The target is a peroxiredoxin from Archaea.

Target sequence: MEKKKLALVIQSGTIDKLYCAFILASTAVSMNWEAHLYFTFWGLMSLKKGAMEQASLPSDYKDLEDTMKQNLKKMNYPTLYEMLKRLKQSNLCKIYACTPTMQMFGTKKEDLIPEVDSMVGAATFLNIASESDVNLFI

Starting minibinder sequence: SVQEVVVSDKSYRALKEILREALRNPEMSSQEVFKLAREYYMEGKVPAEIVIQFFFAKSHKEAVQAARELMEQYKRQRRSGGGGSSQ

All structures and effects on binding are computed, not measured.

## Candidate 1: A48D

Scoring A48D suggests poorer predicted binding to the target. Binder Ala48, in helix 3, rests against target Met31, whereas the aspartate variant cannot be placed reliably on the target. A charged carboxylate is probably ill suited to this nonpolar contact. The starting design remains the baseline.

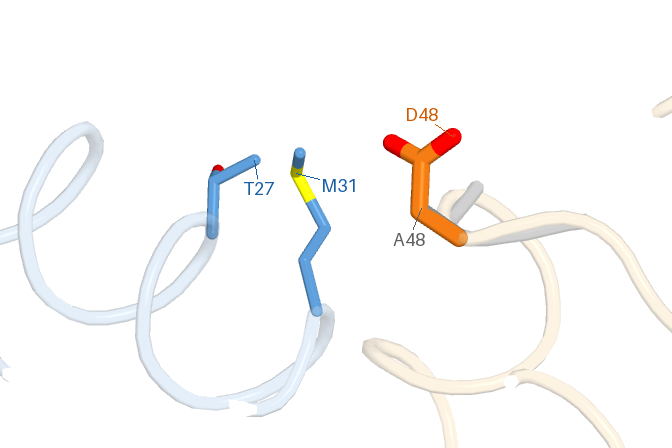
A48D beside target Thr27 and Met31, with the old side chain in gray, the new one in orange and target residues in blue. These views use one predicted model apiece and draw its polar contacts as dashes; a bond that most other predictions lack is treated as absent in the text.

## Candidate 2: Q31M

With Q31M in place, the target is predicted to be engaged better than by the baseline. In binder helix 2, Gln31 contacts target Gln89, while methionine reaches both Gln89 and Arg86, plausibly lying along their nonpolar stems.

Elsewhere, binder Ser30 gains a hydrogen bond to target Arg86, and binder Lys35 now bonds to the backbone of target Gln89 and touches target Ser90. Binder Phe56 and Lys58 lose their contacts with target Arg86. Q31M is carried forward.

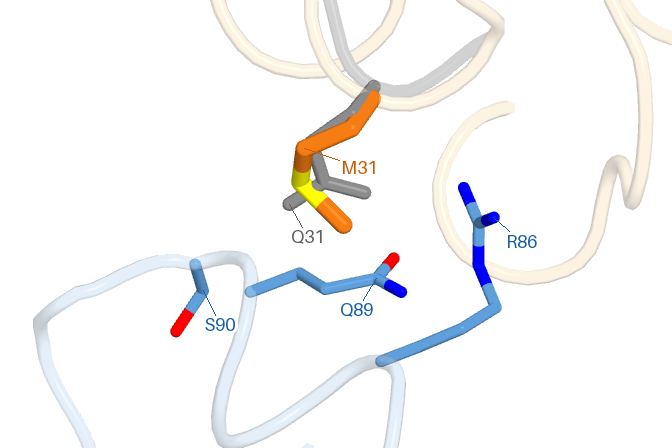
Q31M with target Arg86, Gln89 and Ser90.

## Candidate 3: S30V

The predicted affinity conferred by S30V trails that of the baseline. Binder Ser30, in helix 2, hydrogen-bonds to target Arg86, but valine has no hydroxyl and makes no lasting contact. Loss of that bond is the likely cost, and serine is retained.

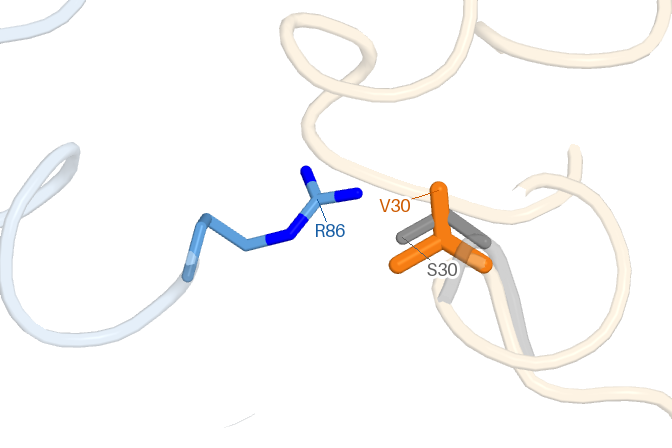
Binder substitution S30V beside target Arg86.

## Candidate 4: I52V

For binding to the target, I52V is predicted to be a wash. Isoleucine and valine both touch target Thr27 from binder helix 3, so the extra carbon of isoleucine appears to add little. The baseline keeps Ile52.

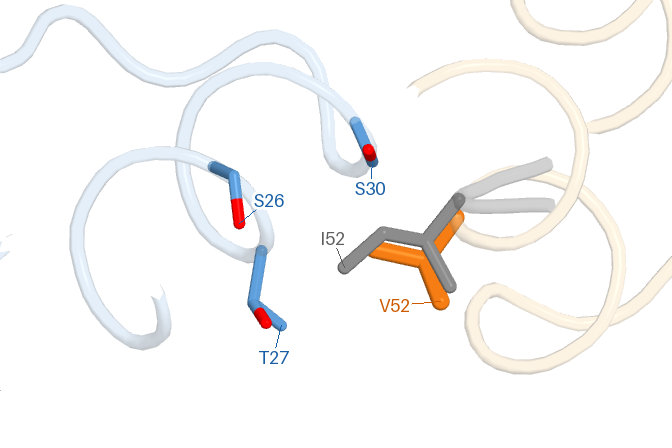
I52V with target Ser26, Thr27 and Ser30.

## Candidate 5: F55Y

Judged against the baseline, F55Y confers greatly diminished predicted binding. Binder Phe55, in helix 3, sits among target Ser26, Val29, Arg86 and Leu87, and its backbone hydrogen-bonds to that arginine. The tyrosine variant has no dependable bound arrangement. The site may lack room for the added hydroxyl, or may bury it without a partner. The substitution is dropped.

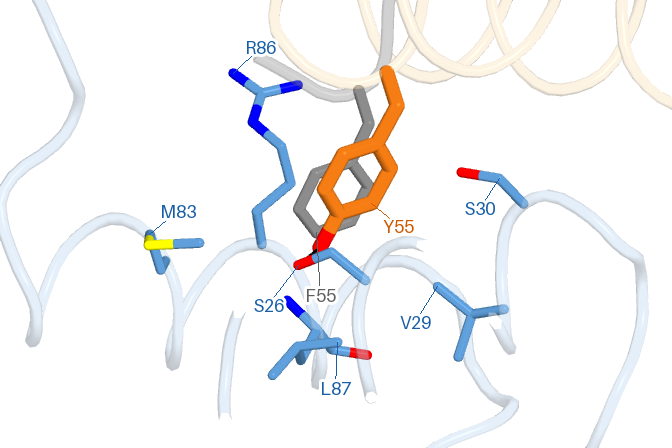
F55Y among target Ser26, Val29, Arg86 and Leu87.

## Candidate 6: F56W

Scoring F56W suggests essentially unchanged predicted binding. In binder helix 3, either ring lies against target Pro78 and Met83. With tryptophan, binder Lys35 loses its contacts with target Gln89 and Ser90, and binder Lys58 its hydrogen bond to target Asn76. In this background the larger ring seems to fit without finding new partners, and the baseline keeps Phe56.

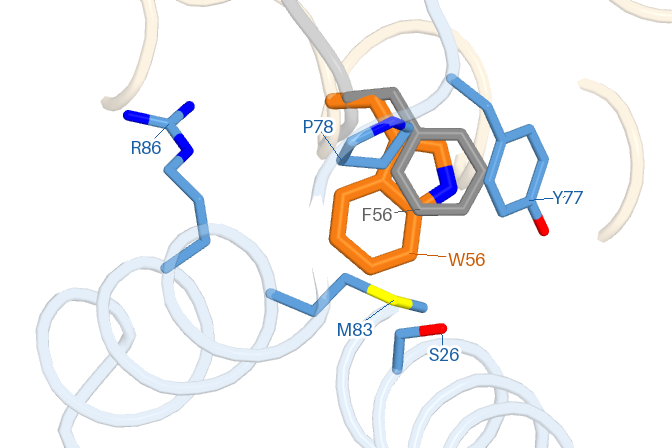
F56W with target Ser26, Tyr77, Pro78 and Met83.

## Candidate 7: K35Q

With K35Q in place, the target is expected to be engaged about as well as by the baseline. Binder Lys35, in helix 2, bonds to the backbone of target Gln89 and touches target Ser90. Glutamine holds no consistent contact, while binder Phe56 picks up target Ser26. The lysine contacts therefore look dispensable, though the substitution is not adopted.

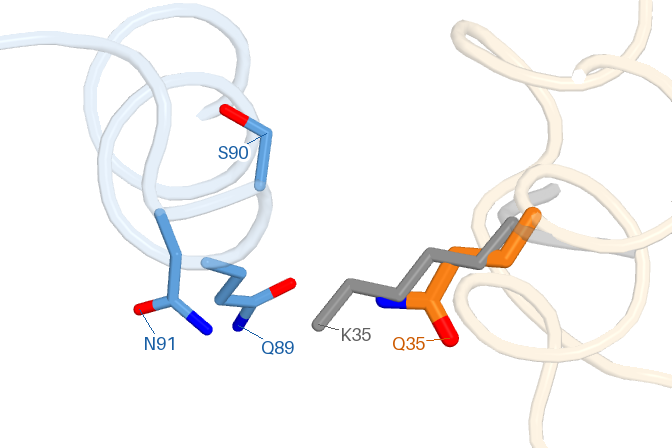
K35Q near target Gln89, Ser90 and Asn91.

## Candidate 8: S1A

The computed affinity conferred by S1A roughly equals that of the baseline. At the binder's N-terminus, serine and alanine alike only graze target Met75, which suggests that the hydroxyl contributes little. Ser1 stays.

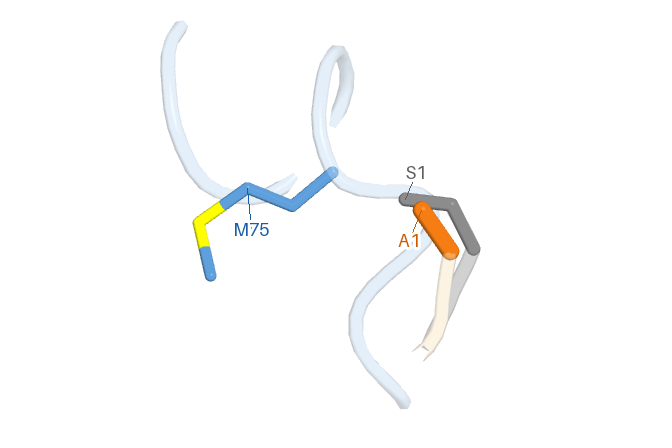
S1A beside target Met75.

## Candidate 9: R38A

For R38A, the prediction is a severe impairment of binding. Binder Arg38 extends from helix 2 across target Ser30 and Asn32, and with alanine no convincing complex emerges. The long side chain probably covers surface that a methyl group cannot reach, although the roles of length and charge are not separated here. Arg38 is retained.

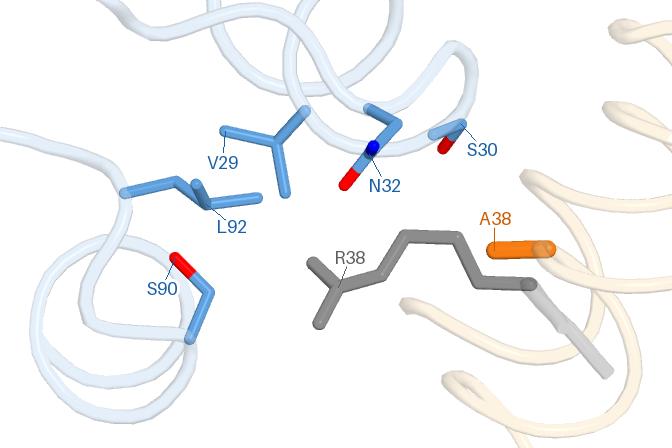
R38A with target Val29, Ser30 and Asn32.

## Candidate 10: Y41G

Judged against the baseline, Y41G confers diminished modelled binding. Binder Tyr41, in helix 2, leans on target Met31, and glycine gives up this contact. Binder Phe34 also loses target Val29, while binder Phe56 gains target Ser26. Uncovering the methionine may be compounded by glycine's tendency to loosen helices. The baseline is unchanged.

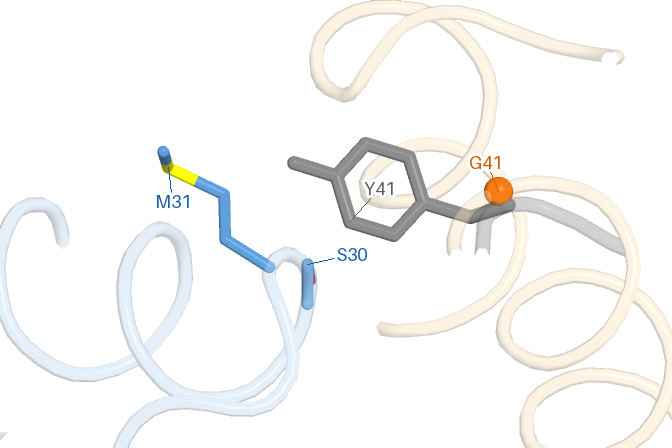
Y41G with target Ser30 and Met31.

## Candidate 11: A57D

Scoring A57D suggests far poorer predicted binding. Binder Ala57, in the loop after helix 3, hydrogen-bonds through its backbone to target Arg86. The placement of the aspartate variant is uncertain, and a backbone bond alone does not explain so strong a side-chain preference. Crowding or repulsion from target Glu82 is possible. Ala57 is kept.

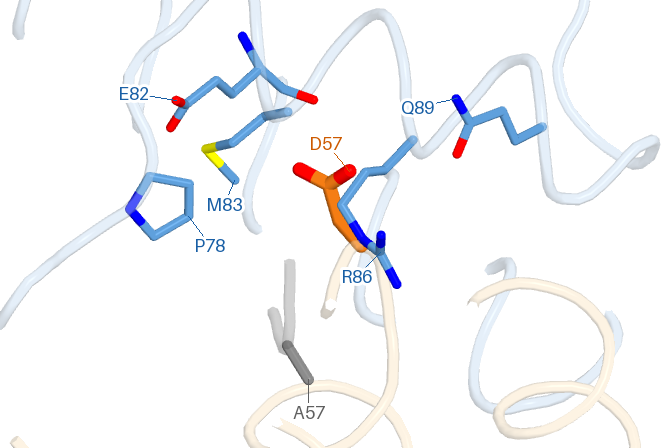
A57D laid onto the earlier design's pose, with target Pro78, Glu82, Met83, Arg86 and Gln89.

## Candidate 12: F55G

With F55G in place, the target is predicted to be engaged far worse than by the baseline. Glycine removes the ring that meets target Ser26, Val29, Arg86 and Leu87, and no well-defined binding mode remains. Taken with F55Y, this suggests that the site needs nonpolar bulk within a limited space. Glycine may also weaken binder helix 3. The substitution is dropped.

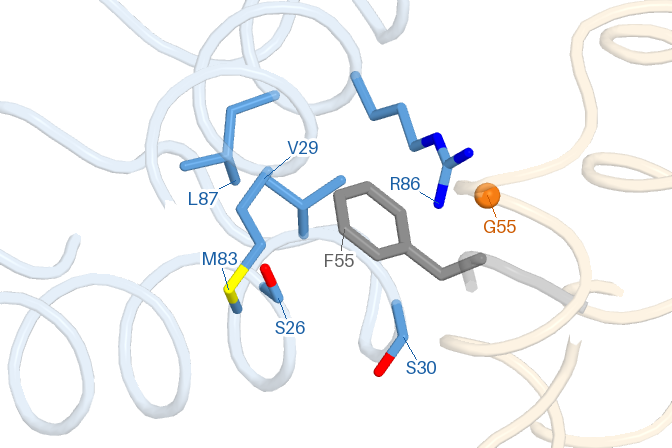
F55G among target Ser26, Val29, Arg86 and Leu87.

## Candidate 13: M31R

The modelled affinity conferred by M31R trails that of the baseline. Binder Met31 lies against target Arg86 and Gln89, whereas arginine only brushes Gln89. Binder Ser30 loses its bond to target Arg86 and binder Lys35 disengages, although binder Phe56 gains target Ser26 and Arg86. A positive charge beside the target arginine probably disturbs a patch better served by a nonpolar chain. Methionine stays.

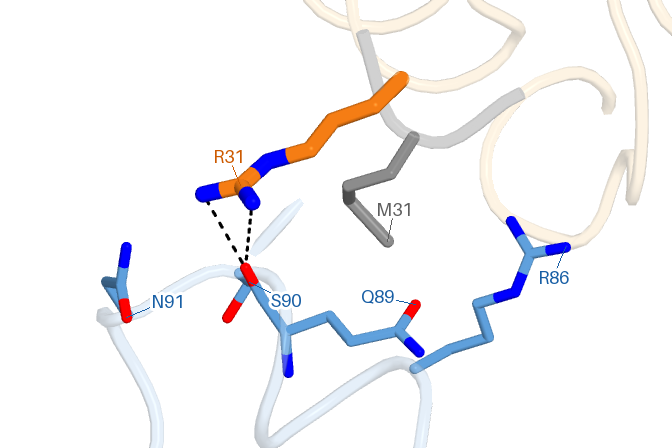
Binder substitution M31R with target Arg86, Gln89, Ser90 and Asn91.

## Candidate 14: V51S

For V51S, the computed effect on binding is a probable impairment. Binder Val51, in helix 3, sits against target Ser30, and serine trades this for a hydrogen bond to the same residue's backbone. Binder Ile52 and Phe56 gain contacts with target Ser30 and Ser26, respectively. The new bond apparently does not repay the lost packing and the cost of removing a hydroxyl from water. Val51 is retained.

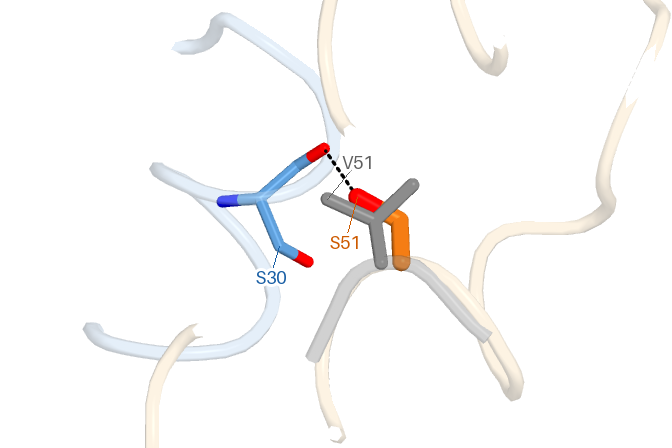
V51S beside target Ser30.

## Candidate 15: F55L

Judged against the baseline, F55L confers improved predicted binding. Leucine keeps the contacts with target Ser26 and Arg86, including the backbone hydrogen bond, but not those with Val29 and Leu87. Binder Phe56 gains target Ser26, while binder Lys35 releases target Gln89 and Ser90, and binder Lys58 its bond to target Asn76.

The contacts alone do not explain the gain. Leucine may fit more comfortably than an aromatic ring while supplying the nonpolar bulk that glycine lacks. F55L joins Q31M in the baseline.

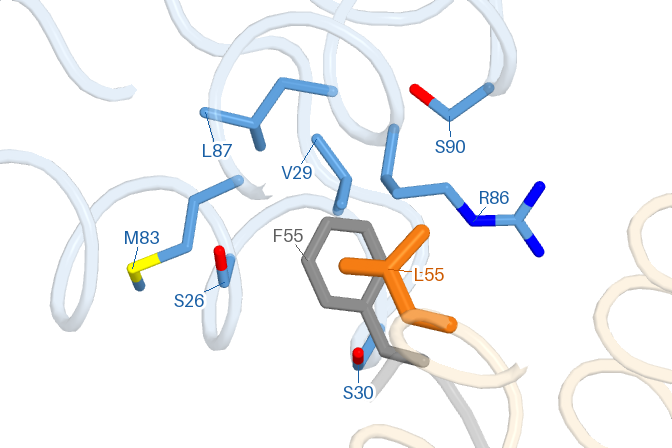
F55L among target Ser26, Val29, Arg86 and Leu87.

## Candidate 16: F56W

Scoring F56W on the Q31M/F55L baseline suggests better predicted binding. Like phenylalanine, tryptophan touches target Ser26, Pro78 and Met83, but it also reaches target Tyr77 and hydrogen-bonds to Ser26, presumably through its indole NH. Binder Leu55 gains contact with target Val29.

The same substitution is neutral beside binder Phe55, so its benefit depends on the neighbouring leucine, which may leave the larger ring room to settle. F56W is carried forward.

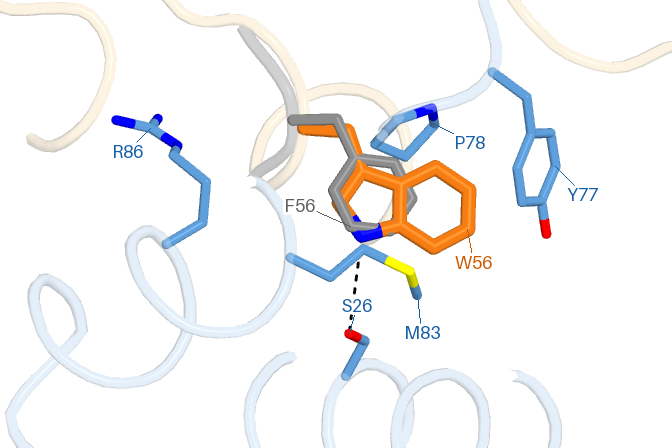
F56W with target Ser26, Tyr77, Pro78, Met83 and Arg86.

## Final design and target preferences

The best design is Q31M/F55L/F56W. It is predicted to bind far better than the start, and its interface is modelled with confidence.

Final sequence: SVQEVVVSDKSYRALKEILREALRNPEMSSMEVFKLAREYYMEGKVPAEIVIQFLWAKSHKEAVQAARELMEQYKRQRRSGGGGSSQ

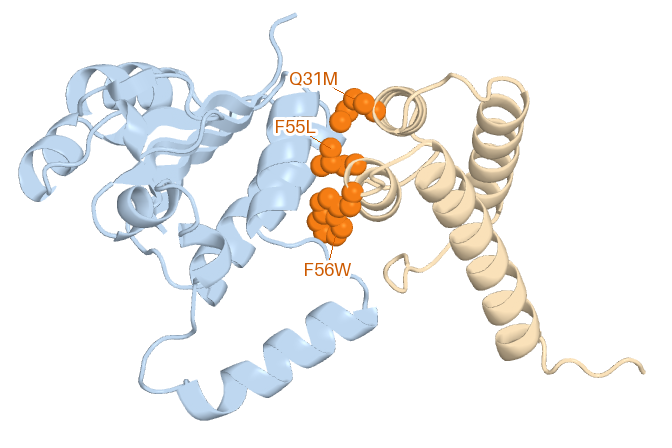
The final complex, with the target in pale blue, the binder in pale orange and the Q31M/F55L/F56W side chains as orange spheres.

The predictions favor a largely nonpolar face on binder helix 3. Leu55 meets target Ser26, Val29 and Arg86, and in its company Trp56 covers target Tyr77, Pro78 and Met83 while bonding to Ser26. Small binder Ala48 and nonpolar Val51 suit target Met31 and Ser30, respectively, and position 52 accepts isoleucine or valine.

On binder helix 2, they favor the long Arg38 over target Ser30 and Asn32, and the aromatic Tyr41 against target Met31. Binder Met31 supplies a flexible nonpolar chain, which lies by target Gln89 and Ser90 in the final complex. Target Arg86 is held by hydrogen bonds with binder Ser30 and the backbones of binder Leu55 and Ala57. The side chains of binder Ser1 and Lys35 appear to matter little.

In the binder, the predictions disfavor aspartate at 48 or 57, arginine at 31, valine at 30, serine at 51, tyrosine at 55, and cutting the side chains at 38, 41 or 55 back to a methyl group or less.